# Shaping a minibinder for a Thoeris anti-defense 2-like protein

An exposed beta sheet that mixes aromatic rings with acidic side chains poses a double problem. A binder has to cover the rings while leaving each nearby charge with water or a polar partner. The target here, a Thoeris anti-defense 2-like domain-containing protein from Xenorhabdus, offers such a surface.

Target sequence: MSEISKPENMNASLKCPFNPDQYRDYGADIIVPAGSFAWALSKVYLGKQLYRNGWNAPKEHMRLAYESVANNSEGNGDGPAYIEKSDQDGYWFPWKPTQEDLMACDWKLL

Starting binder, 76 residues: SKEEIKKIVREKLYYFLRNPIPASEAKEYLSKLSPEAREIMKEALKKILSRIDPSEWRAEERAEAIKEYLEILENQ

Computed backbone of the complex, before any changes:
Amino acid sequence: MSEISKPENMNASLKCPFNPDQYRDYGADIIVPAGSFAWALSKVYLGKQLYRNGWNAPKEHMRLAYESVANNSEGNGDGPAYIEKSDQDGYWFPWKPTQEDLMACDWKLL
Amino acid sequence: SKEEIKKIVREKLYYFLRNPIPASEAKEYLSKLSPEAREIMKEALKKILSRIDPSEWRAEERAEAIKEYLEILENQ
């Protein structure tokens, strides 16, 4: 049998526990661990697309999106920013993160 | 091909459902779909409707728009 692909009684959050000692504050600059939600969020704001190990990547990922202005047919991307996630069929929904997503350290760039 | 139609449907529905657009604005496009594209669009709309979380931003507005789009597609 190949190596156990998913340890029994564990989930992704248990494989990579939150560690605040990895965060550094240099005043104007803050260093966050790669793979953390803080890191993932900064990448999303820079236009990158991200996912977690449990998502069916590349189909399921999150990204920055913009609301369209209601009275401007040419105004795609002019409205307030929000984060959206695609589902298993590639349809997009406003993303509602779980506590597990917020505390995760398995965020990856697409 | 069917996969090409599915891709076009996904792209079009992304634009229709962001705010969402009123059914009156979508009607011209929806009324002109080929029979195959119409059935694929109906299937996609039903899937999306079943997956809307009521706590999502604008969930009620998107659900209502989808129901109206489906009415247009069913009356062809």

All structures and outcomes below are computed predictions, untested by experiment. Each variant is built on the reference, the best design so far, and compared with it. Substitutions are always in the binder.

## Helix 1 and the binder's loops

What does Y14F + R62L do? Binder Y14 hydrogen-bonds to target E84 and lies against W92, while binder R62 touches target P94. Predicted binding is far weaker, and no reliable pose emerges. Losing the tyrosine hydroxyl may matter, but its effect cannot be separated from that of R62L.

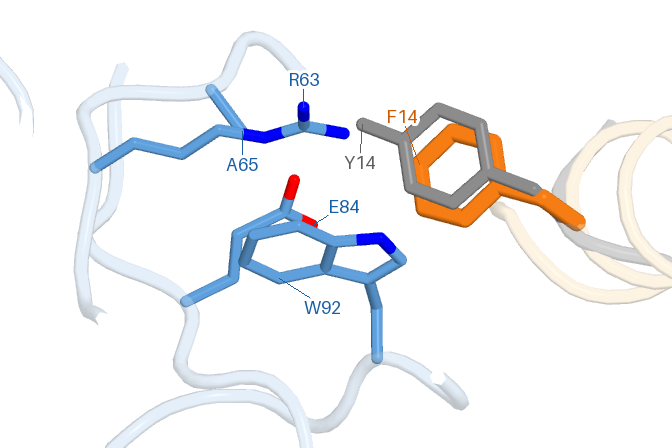
Y14F is overlaid on the earlier pose, with the old side chain gray, the new one orange, and target R63, A65, E84 and W92 blue. Here and below, any dashes link polar atoms that lie close in one sampled model; the text counts only contacts that most of the models share.

How does R18K + E56Q fare? Binder R18 hydrogen-bonds to target S68, and binder E56 rests on target F93. This variant ranks higher and becomes the reference. K18 bonds to the backbone of target Y66, while Q56 stays on F93. Either a better-fitting cation or less negative charge near an acidic surface could explain the gain.

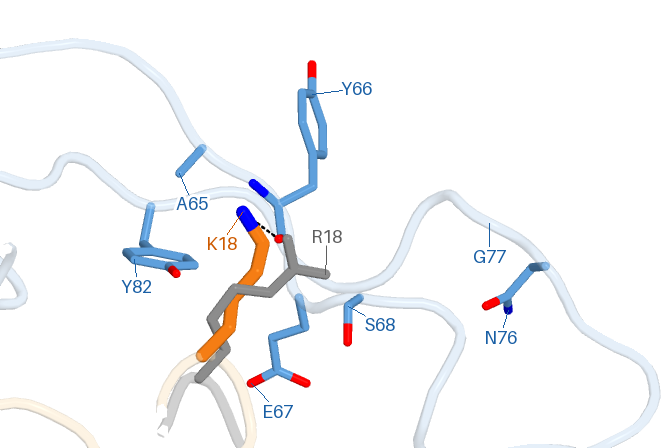
R18K is shown near target Y66, E67, S68 and Y82.

What follows from K18E + I52L? Binder K18 bonds to the target's Y66 backbone, and binder I52 grazes target F93. Computed binding goes down sharply, leaving the binder's placement uncertain. Glutamate cannot donate lysine's hydrogen bond and may be repelled by target E67, though I52L could contribute.

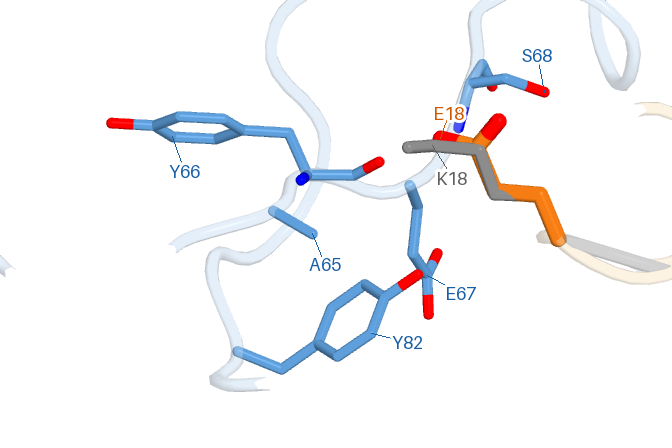
K18E is overlaid on the earlier pose beside target Y66, E67, S68 and Y82.

## Helix 3 and the aromatic strand

What happens with I48F, where the isoleucine sits against target Y91 and F93? The variant outperforms the reference in silico and replaces it. F48 meets the same rings, but the pose shifts. Binder K18 gains a hydrogen bond to target Y82, binder N19 moves its backbone partner from target S68 to A70, and binder R51 loses its salt bridges to target D87 and D89. The broad ring probably fits this aromatic patch better.

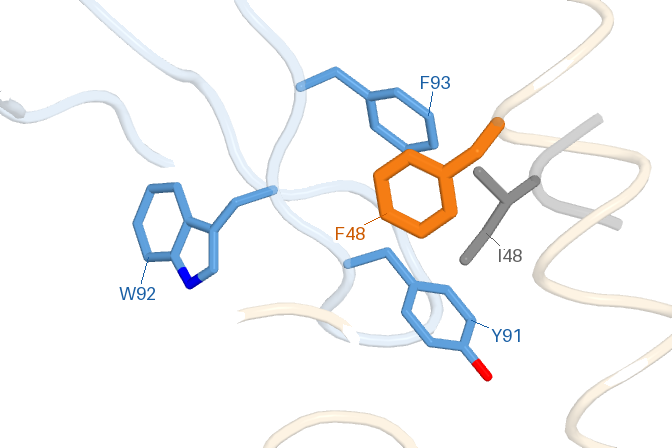
I48F is shown against target Y91, W92 and F93.

Does I40V matter, where the isoleucine only brushes target Y91? Predicted binding is about the same, so the reference stays. V40 also brushes Y91, suggesting that the missing carbon does little here. New links from binder R10 to the target's D89 backbone and from binder R51 to target D87 bring no net gain.

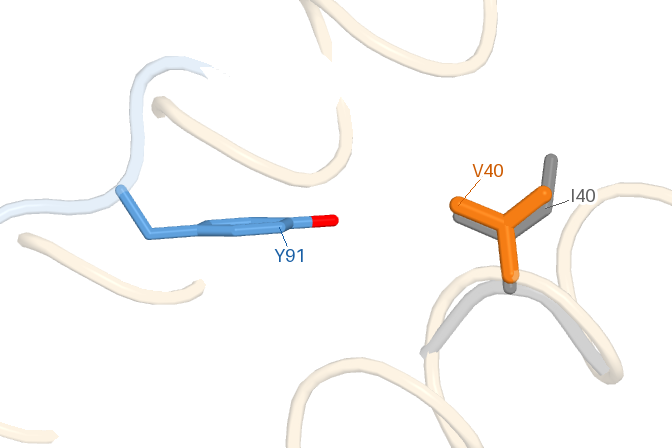
I40V is shown beside target Y91.

## The polar contacts around helix 1

What is the effect of L13F + Y14F? Binder L13 touches target Y91, while binder Y14 now hydrogen-bonds to target R63 as well as E84. The variant ranks far lower and has no dependable pose. Crowding at position 13, the missing hydroxyl, or both may be responsible.

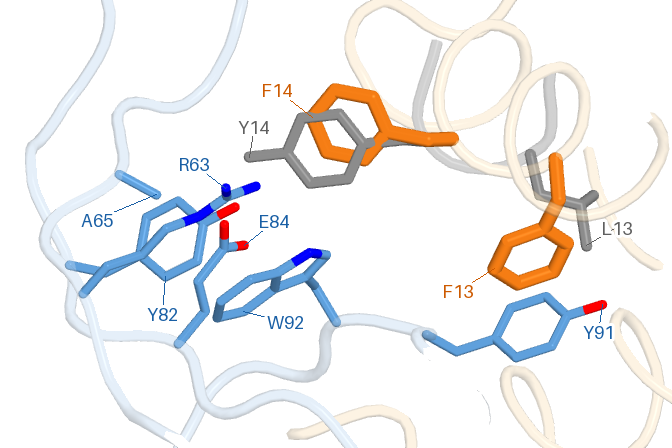
L13F + Y14F is shown with target R63, E84, Y91 and W92.

How about Y14F + R58K? Binder Y14 links target R63 and E84, and binder R58 skims target S68 and V69. Predicted binding is weaker. K58 bonds to the S68 backbone, but F14 holds no lasting contact, and binder K18 loses its hydrogen bonds. The hydroxyl probably helps seat the ring at position 14, although Y14F is not tested alone.

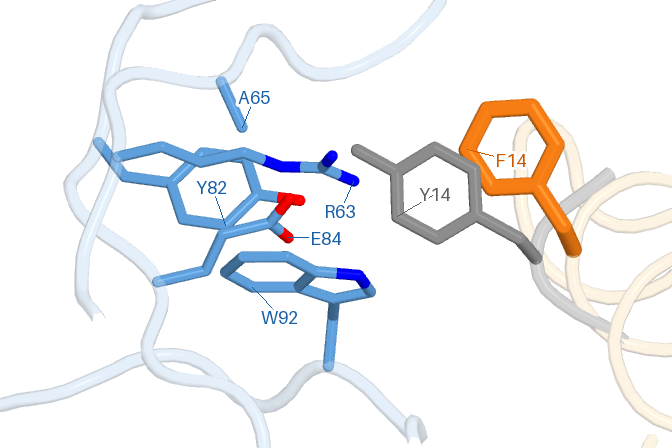
Y14F is shown with target R63, Y82, E84 and W92.

Where does K18E + I21F rank? Binder K18 bonds to target Y66 and Y82, whereas binder I21 has no stable target partner. The variant falls far below the reference, with no trustworthy pose. Both variants containing K18E behave this way, which casts suspicion on the charge reversal.

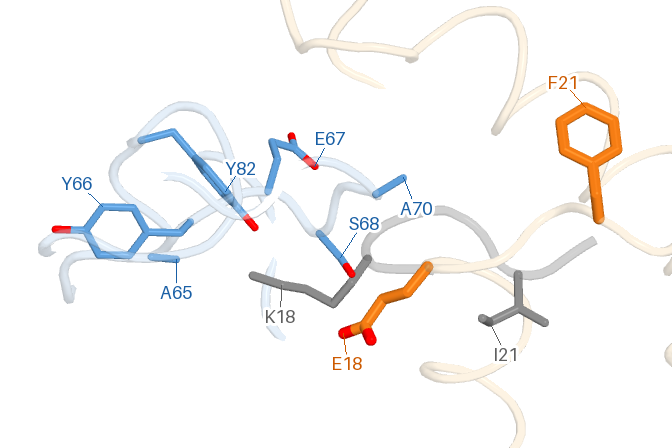
K18E + I21F is shown near target Y66, E67, A70 and Y82.

What comes of L13R + Y14T? Binder L13 leans on target Y91, and binder Y14 engages target R63, E84 and W92. The variant is expected to be a much weaker binder, and its position is unresolved. Threonine is probably too short to reach tyrosine's partners, and arginine may disturb a nonpolar contact.

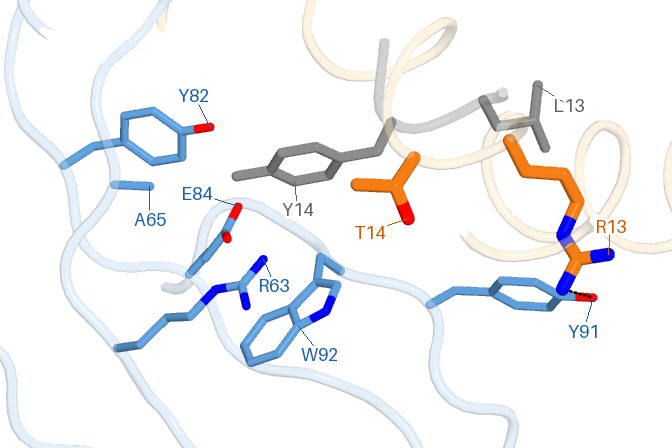
L13R + Y14T is shown with target R63, E84, Y91 and W92.

## The loops and the end of helix 3

What does N19D + R58T change? Binder N19 touches target S68 and bonds to the A70 backbone, while binder R58 lightly meets target S68 and V69. Computed binding goes down steeply. D19 bonds to S68 and T58 to target E67, yet binder K18 loses its hydrogen bonds and binder Y14 its packing against target E84. The new bonds seem to come at the cost of more valuable contacts.

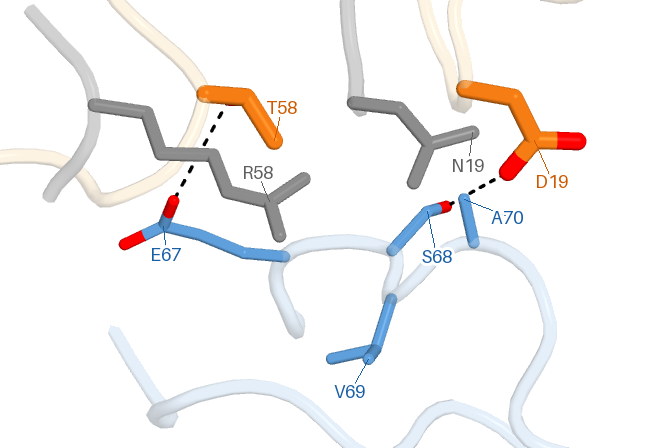
N19D + R58T is shown along target E67, S68, V69 and A70.

How does F48I + R51E compare? Binder F48 covers target Y91 and F93, and binder R51 also lies on F93. The variant underperforms by a wide margin in silico. I48 still reaches both rings, but E51 puts a negative charge beside target D87. Repulsion probably compounds the cost of undoing I48F.

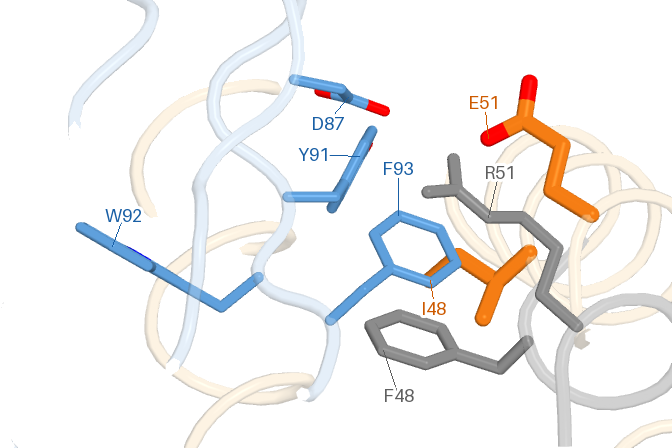
F48I + R51E is shown with target D87, Y91, W92 and F93.

What results from I21L + Q56F? Binder I21 has no persistent target contact, while binder Q56 now bonds to target E67 and touches P94. Predicted binding is stronger, and both substitutions enter the reference. L21 remains unengaged, but F56 spreads across target P94, W95 and K96, and binder F48 now also reaches target W92. The wider nonpolar contact at position 56 is the likelier cause, though it is not isolated.

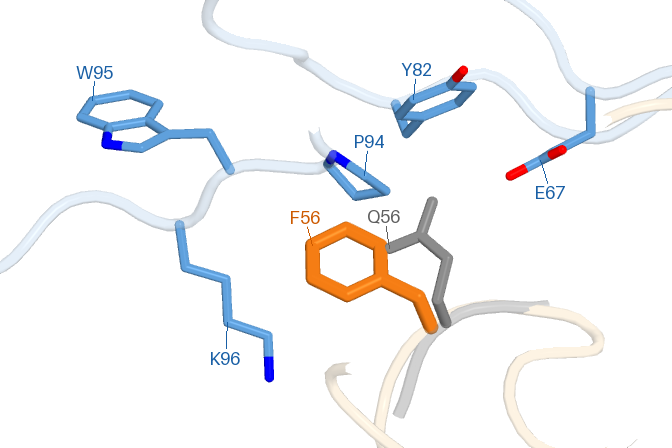
Q56F is shown with target E67, Y82, P94, W95 and K96.

## The flanks of the aromatic strand

What happens with R10F + I40F? Binder R10 bonds to the target's D89 backbone and lies along G90 and Y91, a ring that binder I40 just grazes. The variant ranks far lower. F10 keeps the packing without the hydrogen bond, and F40 remains marginal. Losing a cation near target D89 may be costly, as may extra bulk at position 40.

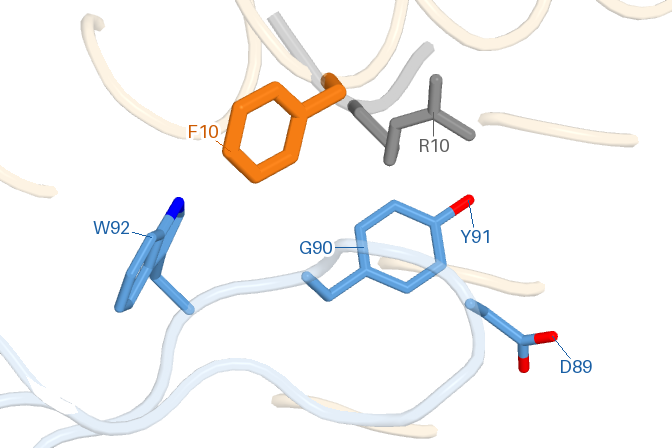
R10F is shown beside target D89, G90, Y91 and W92.

How does R51Y + F56L perform? In this reference, binder R51 forms a salt bridge with target D87 and touches F93, and binder F56 spans target P94 to K96. Predicted binding is much weaker. Y51 keeps only F93, and L56 only P94. The lost charge pair and the smaller covered surface are both plausible causes.

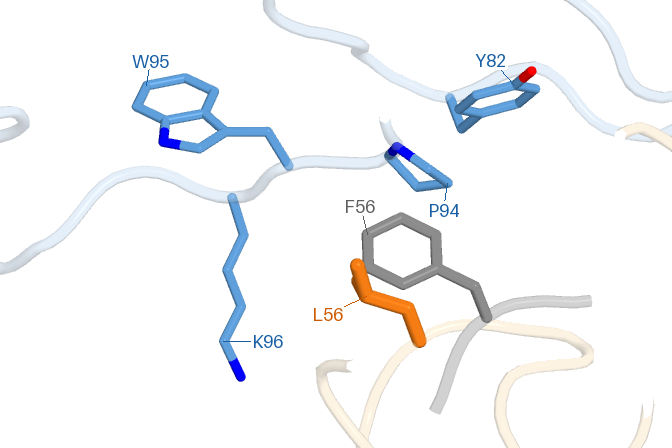
F56L is shown with target Y82, P94, W95 and K96.

What about Y29R + W57F? Binder Y29 has no regular contact with the target, while binder W57 rests on target E67, S68, V69 and P80. Computed binding is essentially unchanged, and the reference is kept. F57 retains all but S68, whose backbone now bonds to binder R58. A smaller ring appears sufficient here.

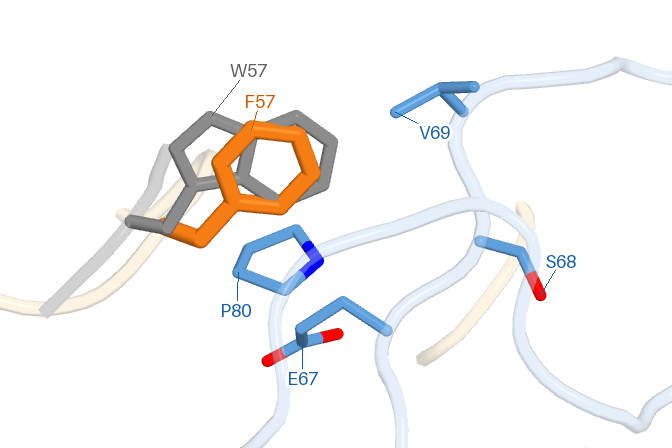
W57F is shown against target E67, S68, V69 and P80.

Where does R10Y + A44G land? Binder R10 contacts target D89, G90 and Y91, and binder A44 sits against Y91. The variant is expected to be a far weaker binder. Y10 preserves the bond to the D89 backbone, while G44 hardly reaches Y91. That bond is apparently not enough: the lost charge, the lost methyl group or glycine's tendency to loosen helices could each contribute.

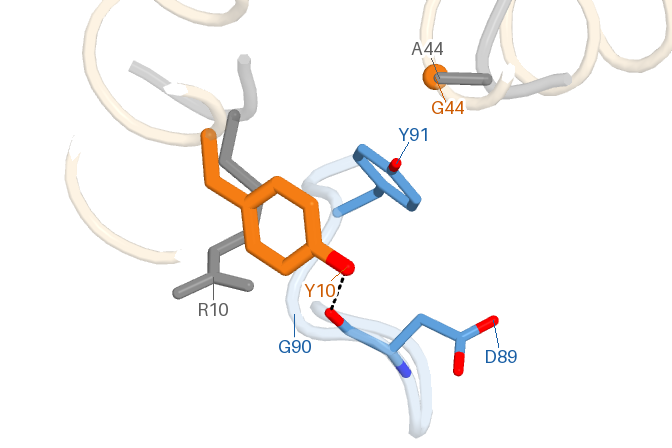
R10Y + A44G is shown with target D89, G90 and Y91.

## The whole interface

The best design carries R18K + I21L + I48F + E56F and is predicted to bind far more strongly than the starting binder, with a confidently modelled interface.

Final binder: SKEEIKKIVREKLYYFLKNPLPASEAKEYLSKLSPEAREIMKEALKKFLSRIDPSFWRAEERAEAIKEYLEILENQ

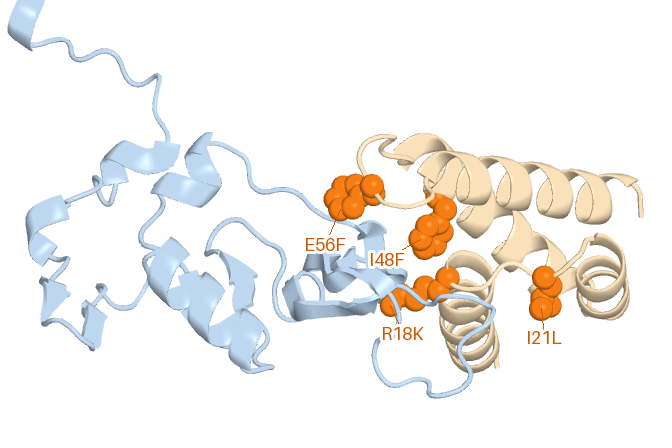
The final complex shows the target in pale blue and the binder in pale orange, with side chains that differ from the start as orange spheres.

The predictions favor aromatic rings at binder position 48, over target Y91 to F93, and at 56, over target P94 to K96. Either tryptophan or phenylalanine appears to serve at 57, and binder L13 and A44 complete the packing around target Y91. Among the polar contacts, they favor tyrosine at 14 for target R63 and E84, lysine at 18 for target Y66 and Y82, and arginines at 10 and 51 near target D89 and D87.

Apart from the ring at 48, these preferences are inferred from paired substitutions. With that caution, the predictions argue against acidic residues at binder positions 18, 19 and 51, against removing the hydroxyl at 14, and against trading the arginines at 10 and 51 for aromatic rings.